# Substitutions at the interface of a nanobody with an SRPBCC family protein

The starting design was a 119-residue nanobody (VHH), modelled against helices and neighbouring loops of an SRPBCC family protein from an Acidobacteriota bacterium. All structures and effects described here came from computation, and none was measured experimentally.

Target sequence, possibly one domain of the protein: MRTRLTHTVAAMALTLSLPLTAAAQAPAPSAPPAPPATPNANIVVDNPTYISIPLELGVDRPTAEVWKRIGKYCDIAEWLQIAAGCKILSGIDGEIGAVRSVANEVLVGKTEFSYTYTQTVRAGRPYNLYHGTLEVRPVTEKTSQIHYTLIYDNSMLPDEAAREKDKLSRTATFTRAIQNIKILAEGGKLTPR

Starting nanobody: QVQLQESGGGLVQSGGSLRLSCAASRNTFFFFEYGWYRQAPGNQRELVASIFLEWLEFYVDSVKGRFTISRDIAENTVYLQMNSLNPEDTAVYYCKGDVVHKLKVYDYWGKGTQVTVSS

The two are predicted to dock like this:
């Protein structure tokens, strides 16, 4: 199931294929049947448009206190106010390799007060190589700064207007997210949506 | 001015399918979440399904497995595919879009489209 139904345009696609013989030579298969989901075969992007959205906001609390309040991997559902919530689908919560249900994001890096995640490749998404880093940095003994950076390629969107509209939407959404992080970290409560 | 326009409602027999669409008619607003709601006569409007960005779909239990929400970012349109319809799905269906402006969330509603499922 390579992506000959390559990601660009949402369309009905009918495929009638059950290739039990995908192997080029006739090996003696003993493996379970059914292919796993096909990896994205087109990881090389011709003419990419890489986007970086760096966001920052000060918090009137020490770094460790902020991280304790908002740095758990599934805390994202709270500060993004995602109705579906968040749960750990695979791996050990807070460790590299953990998968959270929000966009099936894999935790791929961490420090004491940061984590970086990436999204698994999925057909039809308006980006590729999607990464986010949430970090809290000390400023003074009693204050800190949130750094939230989104990085992705959006060259699969049809034109510059569509790319700008998507970038503005993500910027606004995550600007509100770090404001919510500040409110929560400072002992406040969010206004329900 | 933002306007949301639903289409695709109508009369269908039990077991049938309909596909609802909701498009923003003319604006630069950026919706981070869309929802489909429905209101049957004598009832309050209730959430049916929502989609946060392109990431996470939510469905109420009564429609799970039968309804699918999706969006087309390039066309600024959201869809509700409704399969295996039954008479209890009869309602006016409304589209809602949520946008962030100056750190606050605002919502916009369509005018609704009637779905009628006959036995």
């Amino acid at each position: 199931m390579r992506t000959r139904l390559t990601h660009t345009v949402a369309a009905m696609a009918l495929t009638l294929s059950l290739p039990l013989t995908a192997a080029a030579q006739a090996p003696a298969p003993s493996a379970p049947p059914a292919p796993p989901a096909t990896p994205n075969a087109n990881i090389v992007v011709d003419n990419p448009t890489y986007i970086s959205i760096p966001l920052e906001l000060g918090v009137d609390r020490p770094t460790a206190e902020v991280w304790k309040r908002i740095g758990k991997y599934c805390d994202i559902a709270e500060w993004l106010q995602i109705a579906a919530g968040c749960k750990i689908l695979s791996g050990i919560d807070g460790e590299i390799g953990a998968v959270r249900s929000v966009a099936n994001e894999v935790l791929v890096g961490k420090t004491e007060f940061s984590y970086t995640y990436t999204q698994t490749v999925r057909a039809g998404r308006p980006y590729n190589l999607y990464h986010g880093t949430l970090e809290v940095r000390p400023v003074t003994e009693k204050t800190s700064q949130i750094h939230y950076t989104l990085i992705y390629d959006n060259s699969m969107l049809p034109d510059e207007a569509a790319r700008e509209k998507d970038k503005l939407s993500r910027t606004a959404t995550f600007t509100r997210a770090i404001q919510n992080i500040k409110i929560l970290a400072e002992g406040g409560k969010l206004t329900p949506r | 001015q933002v306007q949301l326009q639903e289409s695709g409602g109508g009369l269908v027999q039990s077991g049938g399918s309909l596909r609802l669409s909701c498009a923003a008619s003319r604006n630069t607003f950026f919706f981070f979440e869309y929802g489909w709601y429905r209101q049957a006569p004598g009832n309050q409007r209730e959430l049916v399904a929502s989609i946060f960005l392109e990431w996470l779909e939510f469905y109420v239990d009564s429609v799970k497995g039968r309804f699918t929400i999706s969006r087309d970012i390039a066309e600024n349109t959201v869809y509700l595919q409704m399969n295996s319809l039954n008479p209890e799905d009869t309602a006016v269906y409304y589209c809602k879009g949520d946008v962030v402006h100056k750190l606050k969330v605002y919502d916009y509603w369509g005018k609704g489209t009637q779905v009628t499922v006959s036995s």

Residues were numbered sequentially along each chain, without an antibody numbering scheme. In the binder's CDR1, F30 lay against target K165 and S169, F32 rested on target T173 and R193, and E33 formed a salt bridge with that arginine. In CDR2, F52 met target L80 and I82, while L56 and F58 covered target A84. Binder E54 lay beside target P126 and Y127 and near the charged D166 and R170, and binder W55 sat among target V102, A103, Y130 and F174. Both were hydrogen-bonded to target Y127. Framework residue I73 reached target P126. In CDR3, D98 paired with target R193, and V100, L103 and V105 lined the target helix from A172 to Q179. Each mutant was made from the best design so far and compared with it.

1. E33Q was predicted to bind worse than the starting design. Binder E33 had formed a salt bridge with target R193, whereas the glutamine found no stable partner. Glutamine has nearly the shape of glutamate but no charge, so the loss probably reflected the value of an acidic group beside this arginine. The starting design was retained.

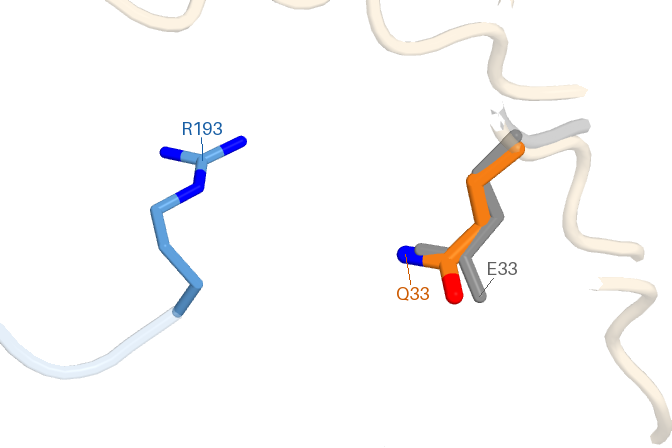
E33Q beside target R193, with the old side chain in gray, the new one in orange and the target residue in blue. In every panel, a dashed line is a polar contact in that particular model; only those that persist from model to model count as bonds in the text.

2. With F29L/F32I, predicted binding was much weaker. Binder position 29 only grazed target K165, whether as phenylalanine or as leucine. The ring of binder F32, however, had rested on target T173 and R193, and isoleucine kept only a marginal contact with T173. This made position 32 the likelier cause, although the pair did not separate the effects.

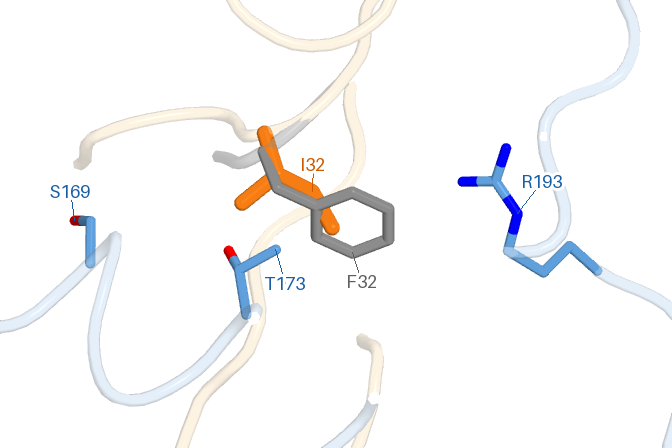
F32I with target S169, T173 and R193.

3. F52L was computed to be strongly unfavorable. Binder F52 had lain against the nonpolar target residues L80 and I82, and the mutant could not be placed reliably on the target. Since leucine is also hydrophobic, the size or flat shape of the ring may have been what suited this patch.

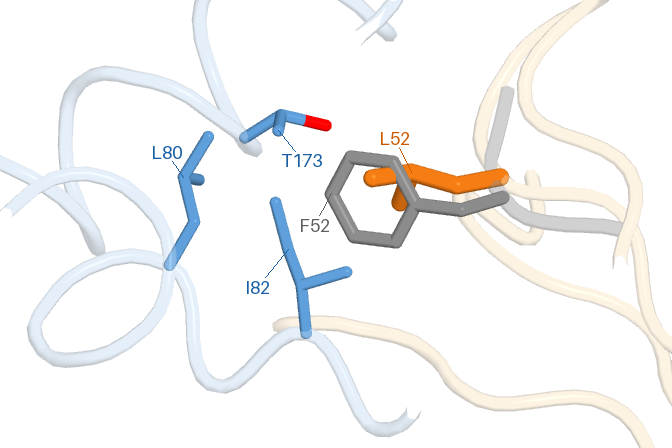
F52L with target L80, I82 and T173.

4. L53F/E54F improved the modelled interface. Binder L53 had only brushed target R170 and F174, but F53 settled against them and against T173. Binder E54 had formed a salt bridge with target R170 while lying close to the like-charged D166. Phenylalanine removed that attraction and that repulsion, gave up the contacts with target P126 and Y127, and just reached target R125. As the binder shifted, its V100 gained target T173 and its W55 lost the hydrogen bond to target Y127. Fuller nonpolar packing plausibly outweighed the lost polar interactions, though neither substitution was tested alone. Both were carried forward in the new best design so far.

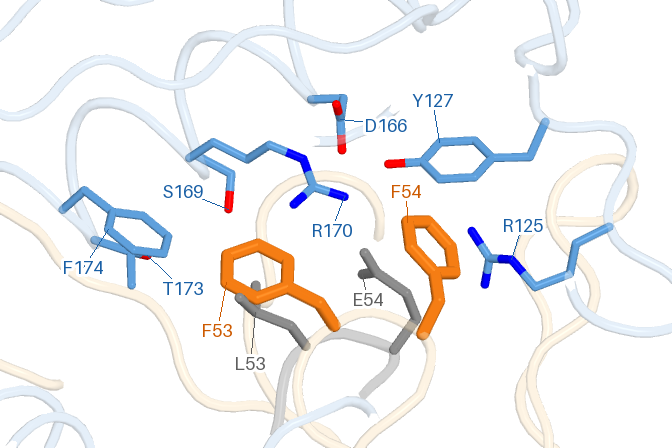
L53F/E54F with target R125, Y127, D166, S169, R170, T173 and F174.

5. The V100T/L103V mutant was predicted to bind far worse. At binder position 100, threonine kept valine's contacts with target A172, T173 and R176, but brought a hydroxyl into that packed site. At position 103, the shorter valine still met target R176 and Q179, yet lost T175 and the backbone hydrogen bond to R176. The binder also moved, drawing its F32 away from target T173. Added polarity, reduced reach or both could have spoiled the fit along this helix.

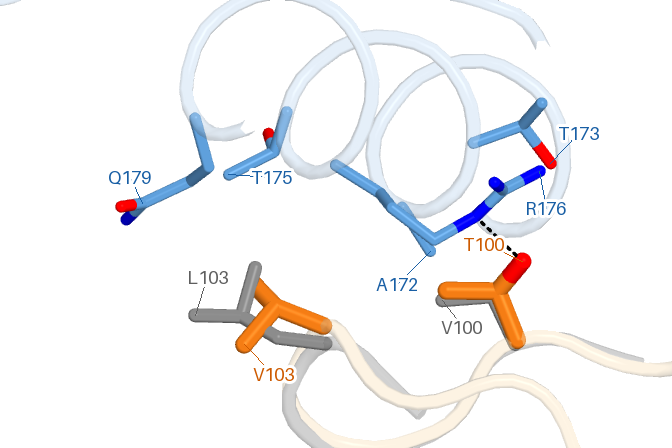
V100T/L103V with target A172, T173, T175, R176 and Q179.

6. With F32H/V105W, the modelled interface deteriorated sharply. Binder F32 had contacted target T173 and R193, and binder V105 had leaned on target R176. No dependable arrangement emerged for the mutant, so its contacts could not be interpreted. Histidine is smaller and more polar than phenylalanine, and tryptophan is much bulkier than valine; either difference might have been disruptive.

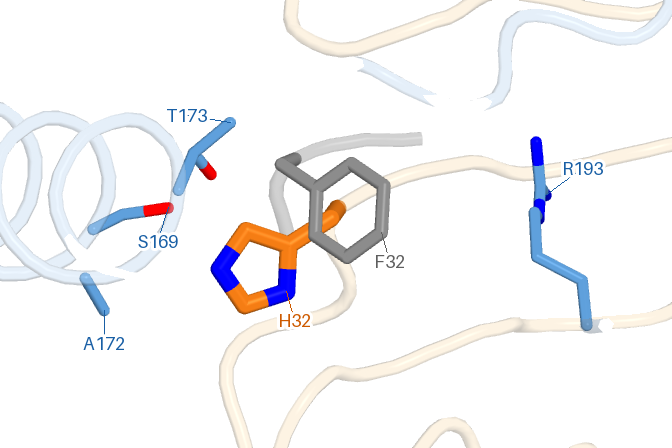
F32H with target S169, A172, T173 and R193.

7. F53W/L56K gave much weaker predicted binding. Binder F53 had fitted against target R170, T173 and F174, while binder L56 lay on target I82 and V102 in the best design so far. The mutant's position on the target was uncertain. The larger indole may have been too big for its site, or the charged lysine ill suited to nonpolar neighbours, but the result could not distinguish these explanations.

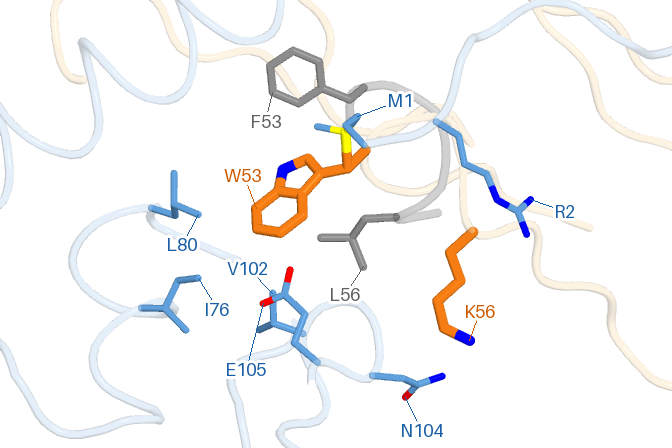
F53W/L56K with target M1, R2, I76, L80, V102, N104 and E105.

8. W55L/L56V left predicted binding about the same. Binder W55 had contacted target A103, Q119, R122 and R125, of which leucine kept A103 and R125, and V56 had no persistent contact. The binder shifted so that its F52 and F58 left target L80 and A84, while its F54 gained target Y127 and its I73 and A74 gained target P158. These gains may have offset the losses, suggesting that CDR2 could settle in more than one way. Neither substitution was kept.

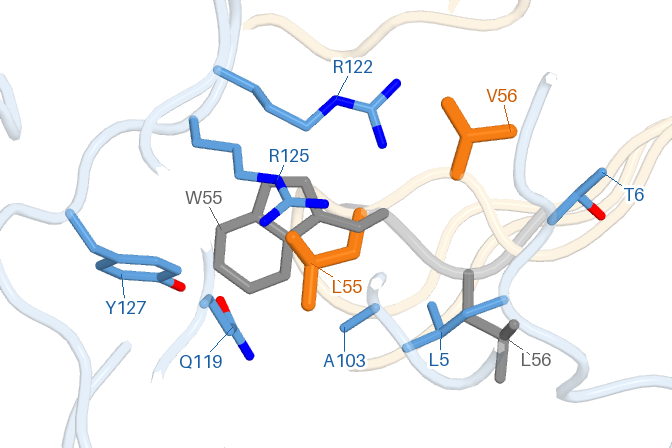
W55L/L56V with target residues including A103, Q119, R122, R125 and Y127.

9. F32V was computed to be highly unfavorable. Where the binder's phenylalanine had rested on target T173 and R193, valine only skimmed S169 and T173. In the altered pose, binder F52 and L56 lost target L80 and V102, respectively, although binder W55 regained its hydrogen bond to target Y127. This single substitution isolated the importance of position 32. A broad aromatic face can lie along an arginine side chain, and a short, branched residue probably could not provide that support.

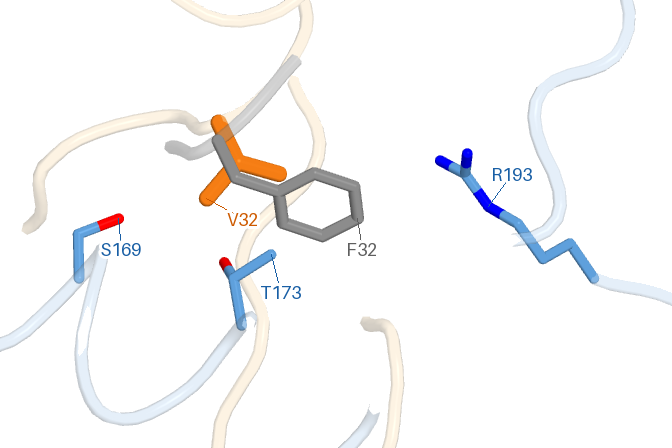
F32V with target S169, T173 and R193.

10. For F32L/F58W, predicted binding was far weaker. The original binder rings had met target T173 and R193 from position 32 and target A84 from position 58, whereas the mutant had no well-defined placement. The result agreed with a need for phenylalanine at 32, although the added bulk at 58 could also have contributed.

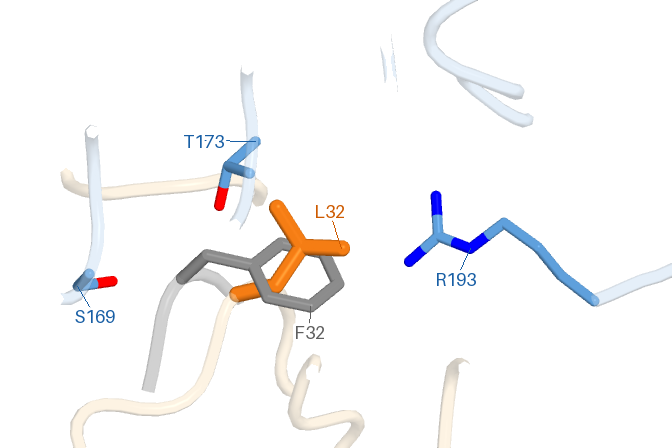
F32L with target S169, T173 and R193.

11. W55F was computed to be roughly neutral. The smaller binder ring kept target A103 and exchanged Q119, R122 and R125 for Y127. With the accompanying shift, binder R26 gained a backbone hydrogen bond to target K165. As with leucine in mutant 8, these target loops appeared to accommodate a different hydrophobic side chain. Tryptophan remained in the best design so far.

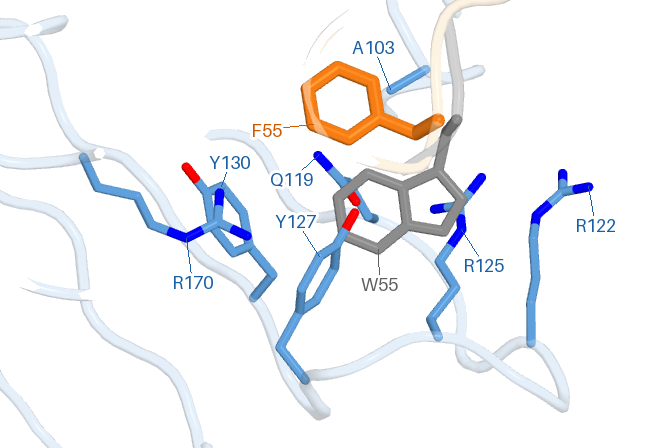
W55F with target A103, Q119, R122, R125, Y127, Y130 and R170.

12. N27K/F32L made the modelled interface deteriorate greatly. Binder N27 had been in faint contact with target K165, and binder F32 had supported target T173 and R193. The mutant's pose was too uncertain to assign new contacts. A lysine near target K165 might have been repelled, but removal of the ring at 32 was common to this and several other large losses.

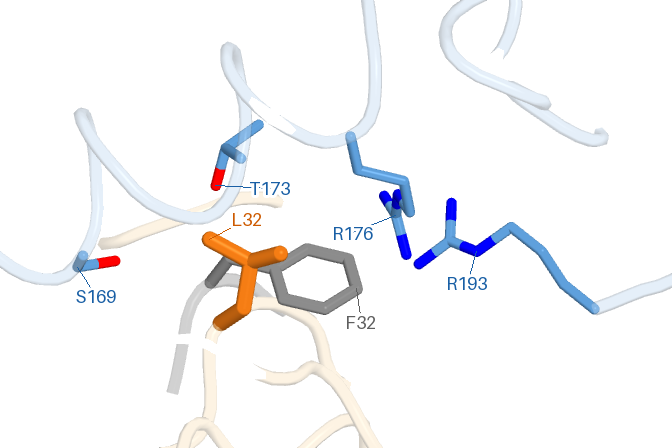
F32L with target S169, T173, R176 and R193.

13. The F29L/F54E mutant was predicted to bind about as well as the best design so far. Binder position 29 lost its light touch on target K165. At position 54, a glancing contact with target R125 gave way to the earlier salt bridge with R170, again close to the acidic D166, and the shifted binder brought its A74 onto target P158. Attraction and repulsion may have roughly cancelled. Because F53 was still present, this pointed to L53F as the main source of the gain in mutant 4, with the caveat that position 29 had also changed. The pair was not adopted.

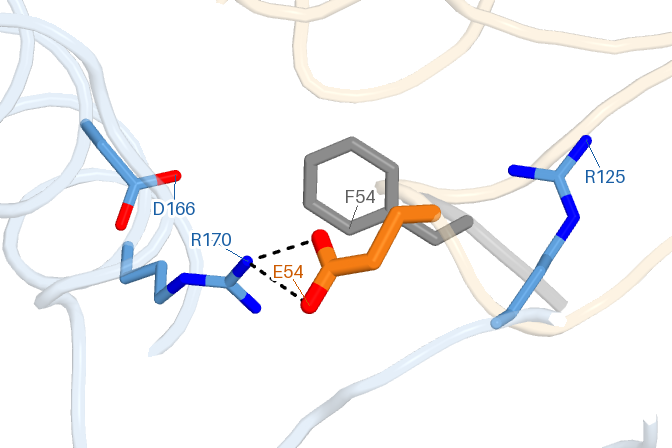
F54E with target R125, D166 and R170.

14. F30V/L103G was predicted to bind much worse. Binder V30 preserved the contact with target K165 and the backbone hydrogen bond to S169, and added packing against that serine. Glycine at binder position 103, in contrast, lost the packing along target T175, R176 and Q179 and the backbone hydrogen bond to R176, remaining only loosely near the helix. Binder I73 and V100 also lost target L157 and T173, while binder W55 recovered its hydrogen bond to target Y127. Together with mutant 5, this suggested that leucine's reach mattered at 103, though that position was never changed alone.

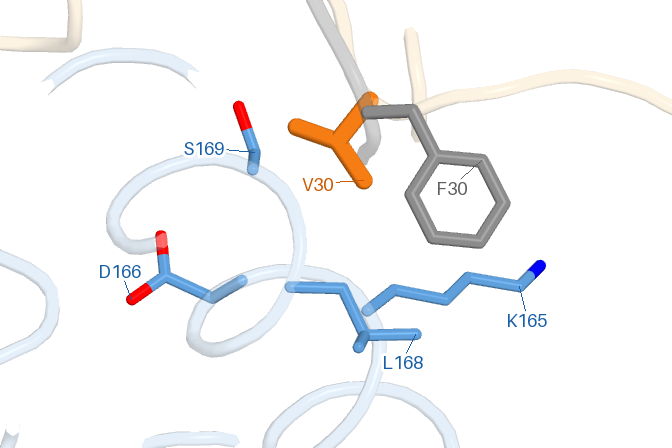
F30V with target K165, D166, L168 and S169.

15. With F29Y, predicted binding was essentially unchanged. Binder F29 had scarcely reached target K165, and tyrosine made no lasting contact. The position apparently lay at the rim of the interface, where an added hydroxyl had little to gain or disturb. Phenylalanine was retained.

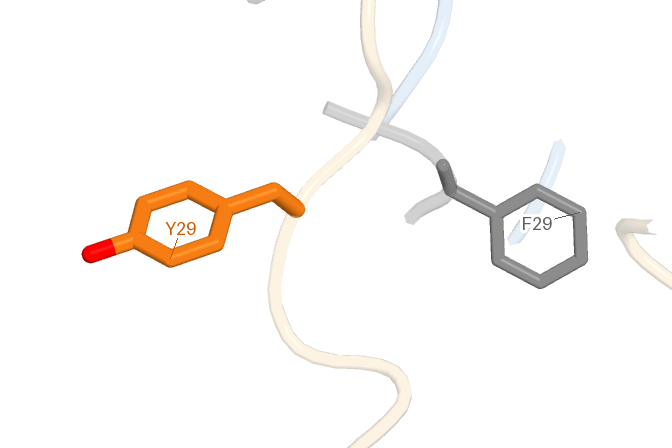
F29Y, with the old binder laid onto the new pose and no target residue close enough to be drawn.

16. L56P was computed to be favorable. Binder L56 had lain on target I82 and V102, whereas proline had no consistent target partner, so its own contacts did not explain the gain. The pose shifted, however, bringing binder F54 onto target Y127 and binder I73 onto target P158. Proline restricts the backbone and may have favored a better-fitting shape of CDR2. Similar contacts had appeared without net benefit in mutant 8, so this explanation remained tentative. The substitution was kept.

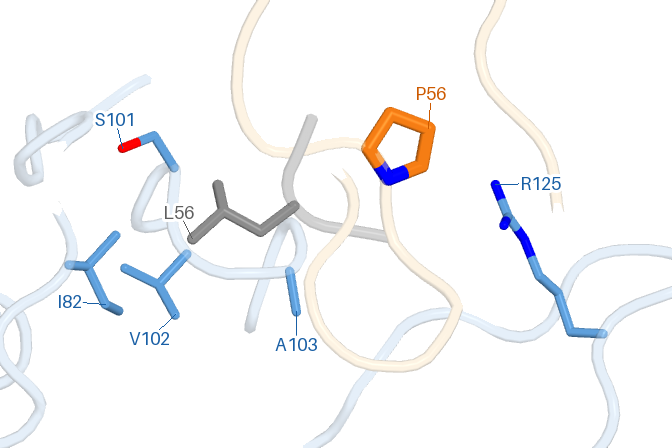
L56P with target I82, S101, V102, A103 and R125.

The best design overall carried L53F/E54F/L56P. It was predicted to bind far better than the starting nanobody, and its interface was modelled with confidence.

Final nanobody: QVQLQESGGGLVQSGGSLRLSCAASRNTFFFFEYGWYRQAPGNQRELVASIFFFWPEFYVDSVKGRFTISRDIAENTVYLQMNSLNPEDTAVYYCKGDVVHKLKVYDYWGKGTQVTVSS

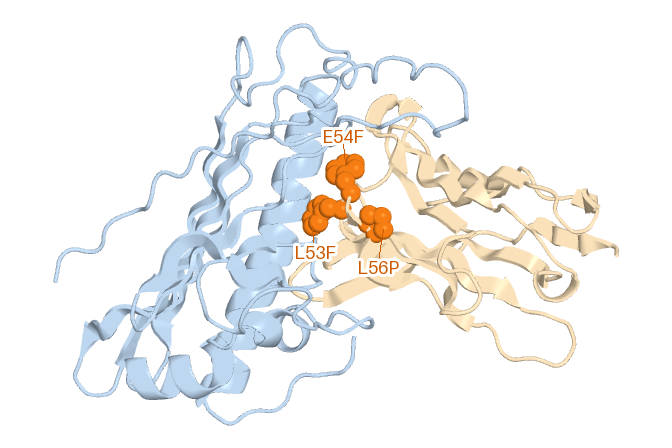
The whole final complex, with the target in pale blue, the binder in pale orange and the side chains of L53F/E54F/L56P as orange spheres.

For this target, the predictions favored aromatic packing supported by negative charge near target R193. The clearest requirements, each isolated by a single substitution, were binder F32 against that arginine, binder E33 in a salt bridge with it, and binder F52 beside target L80. Binder D98 also paired with the arginine but was never varied. Paired substitutions supported phenylalanine at binder position 53, against target S169, R170 and T173, and the aliphatic binder residues V100 and L103 along the helix around target R176. Proline was favored at binder position 56, probably for its effect on loop shape. Binder positions 29, 54 and 55 were more forgiving among the residues tried.

The predictions argued against neutralizing binder E33 or replacing the rings at 32 and 52 with smaller side chains. Less certainly, because these changes came in pairs, they also disfavored a shorter residue at binder position 103, a polar one at 100, lysine at 56 and tryptophan at 53.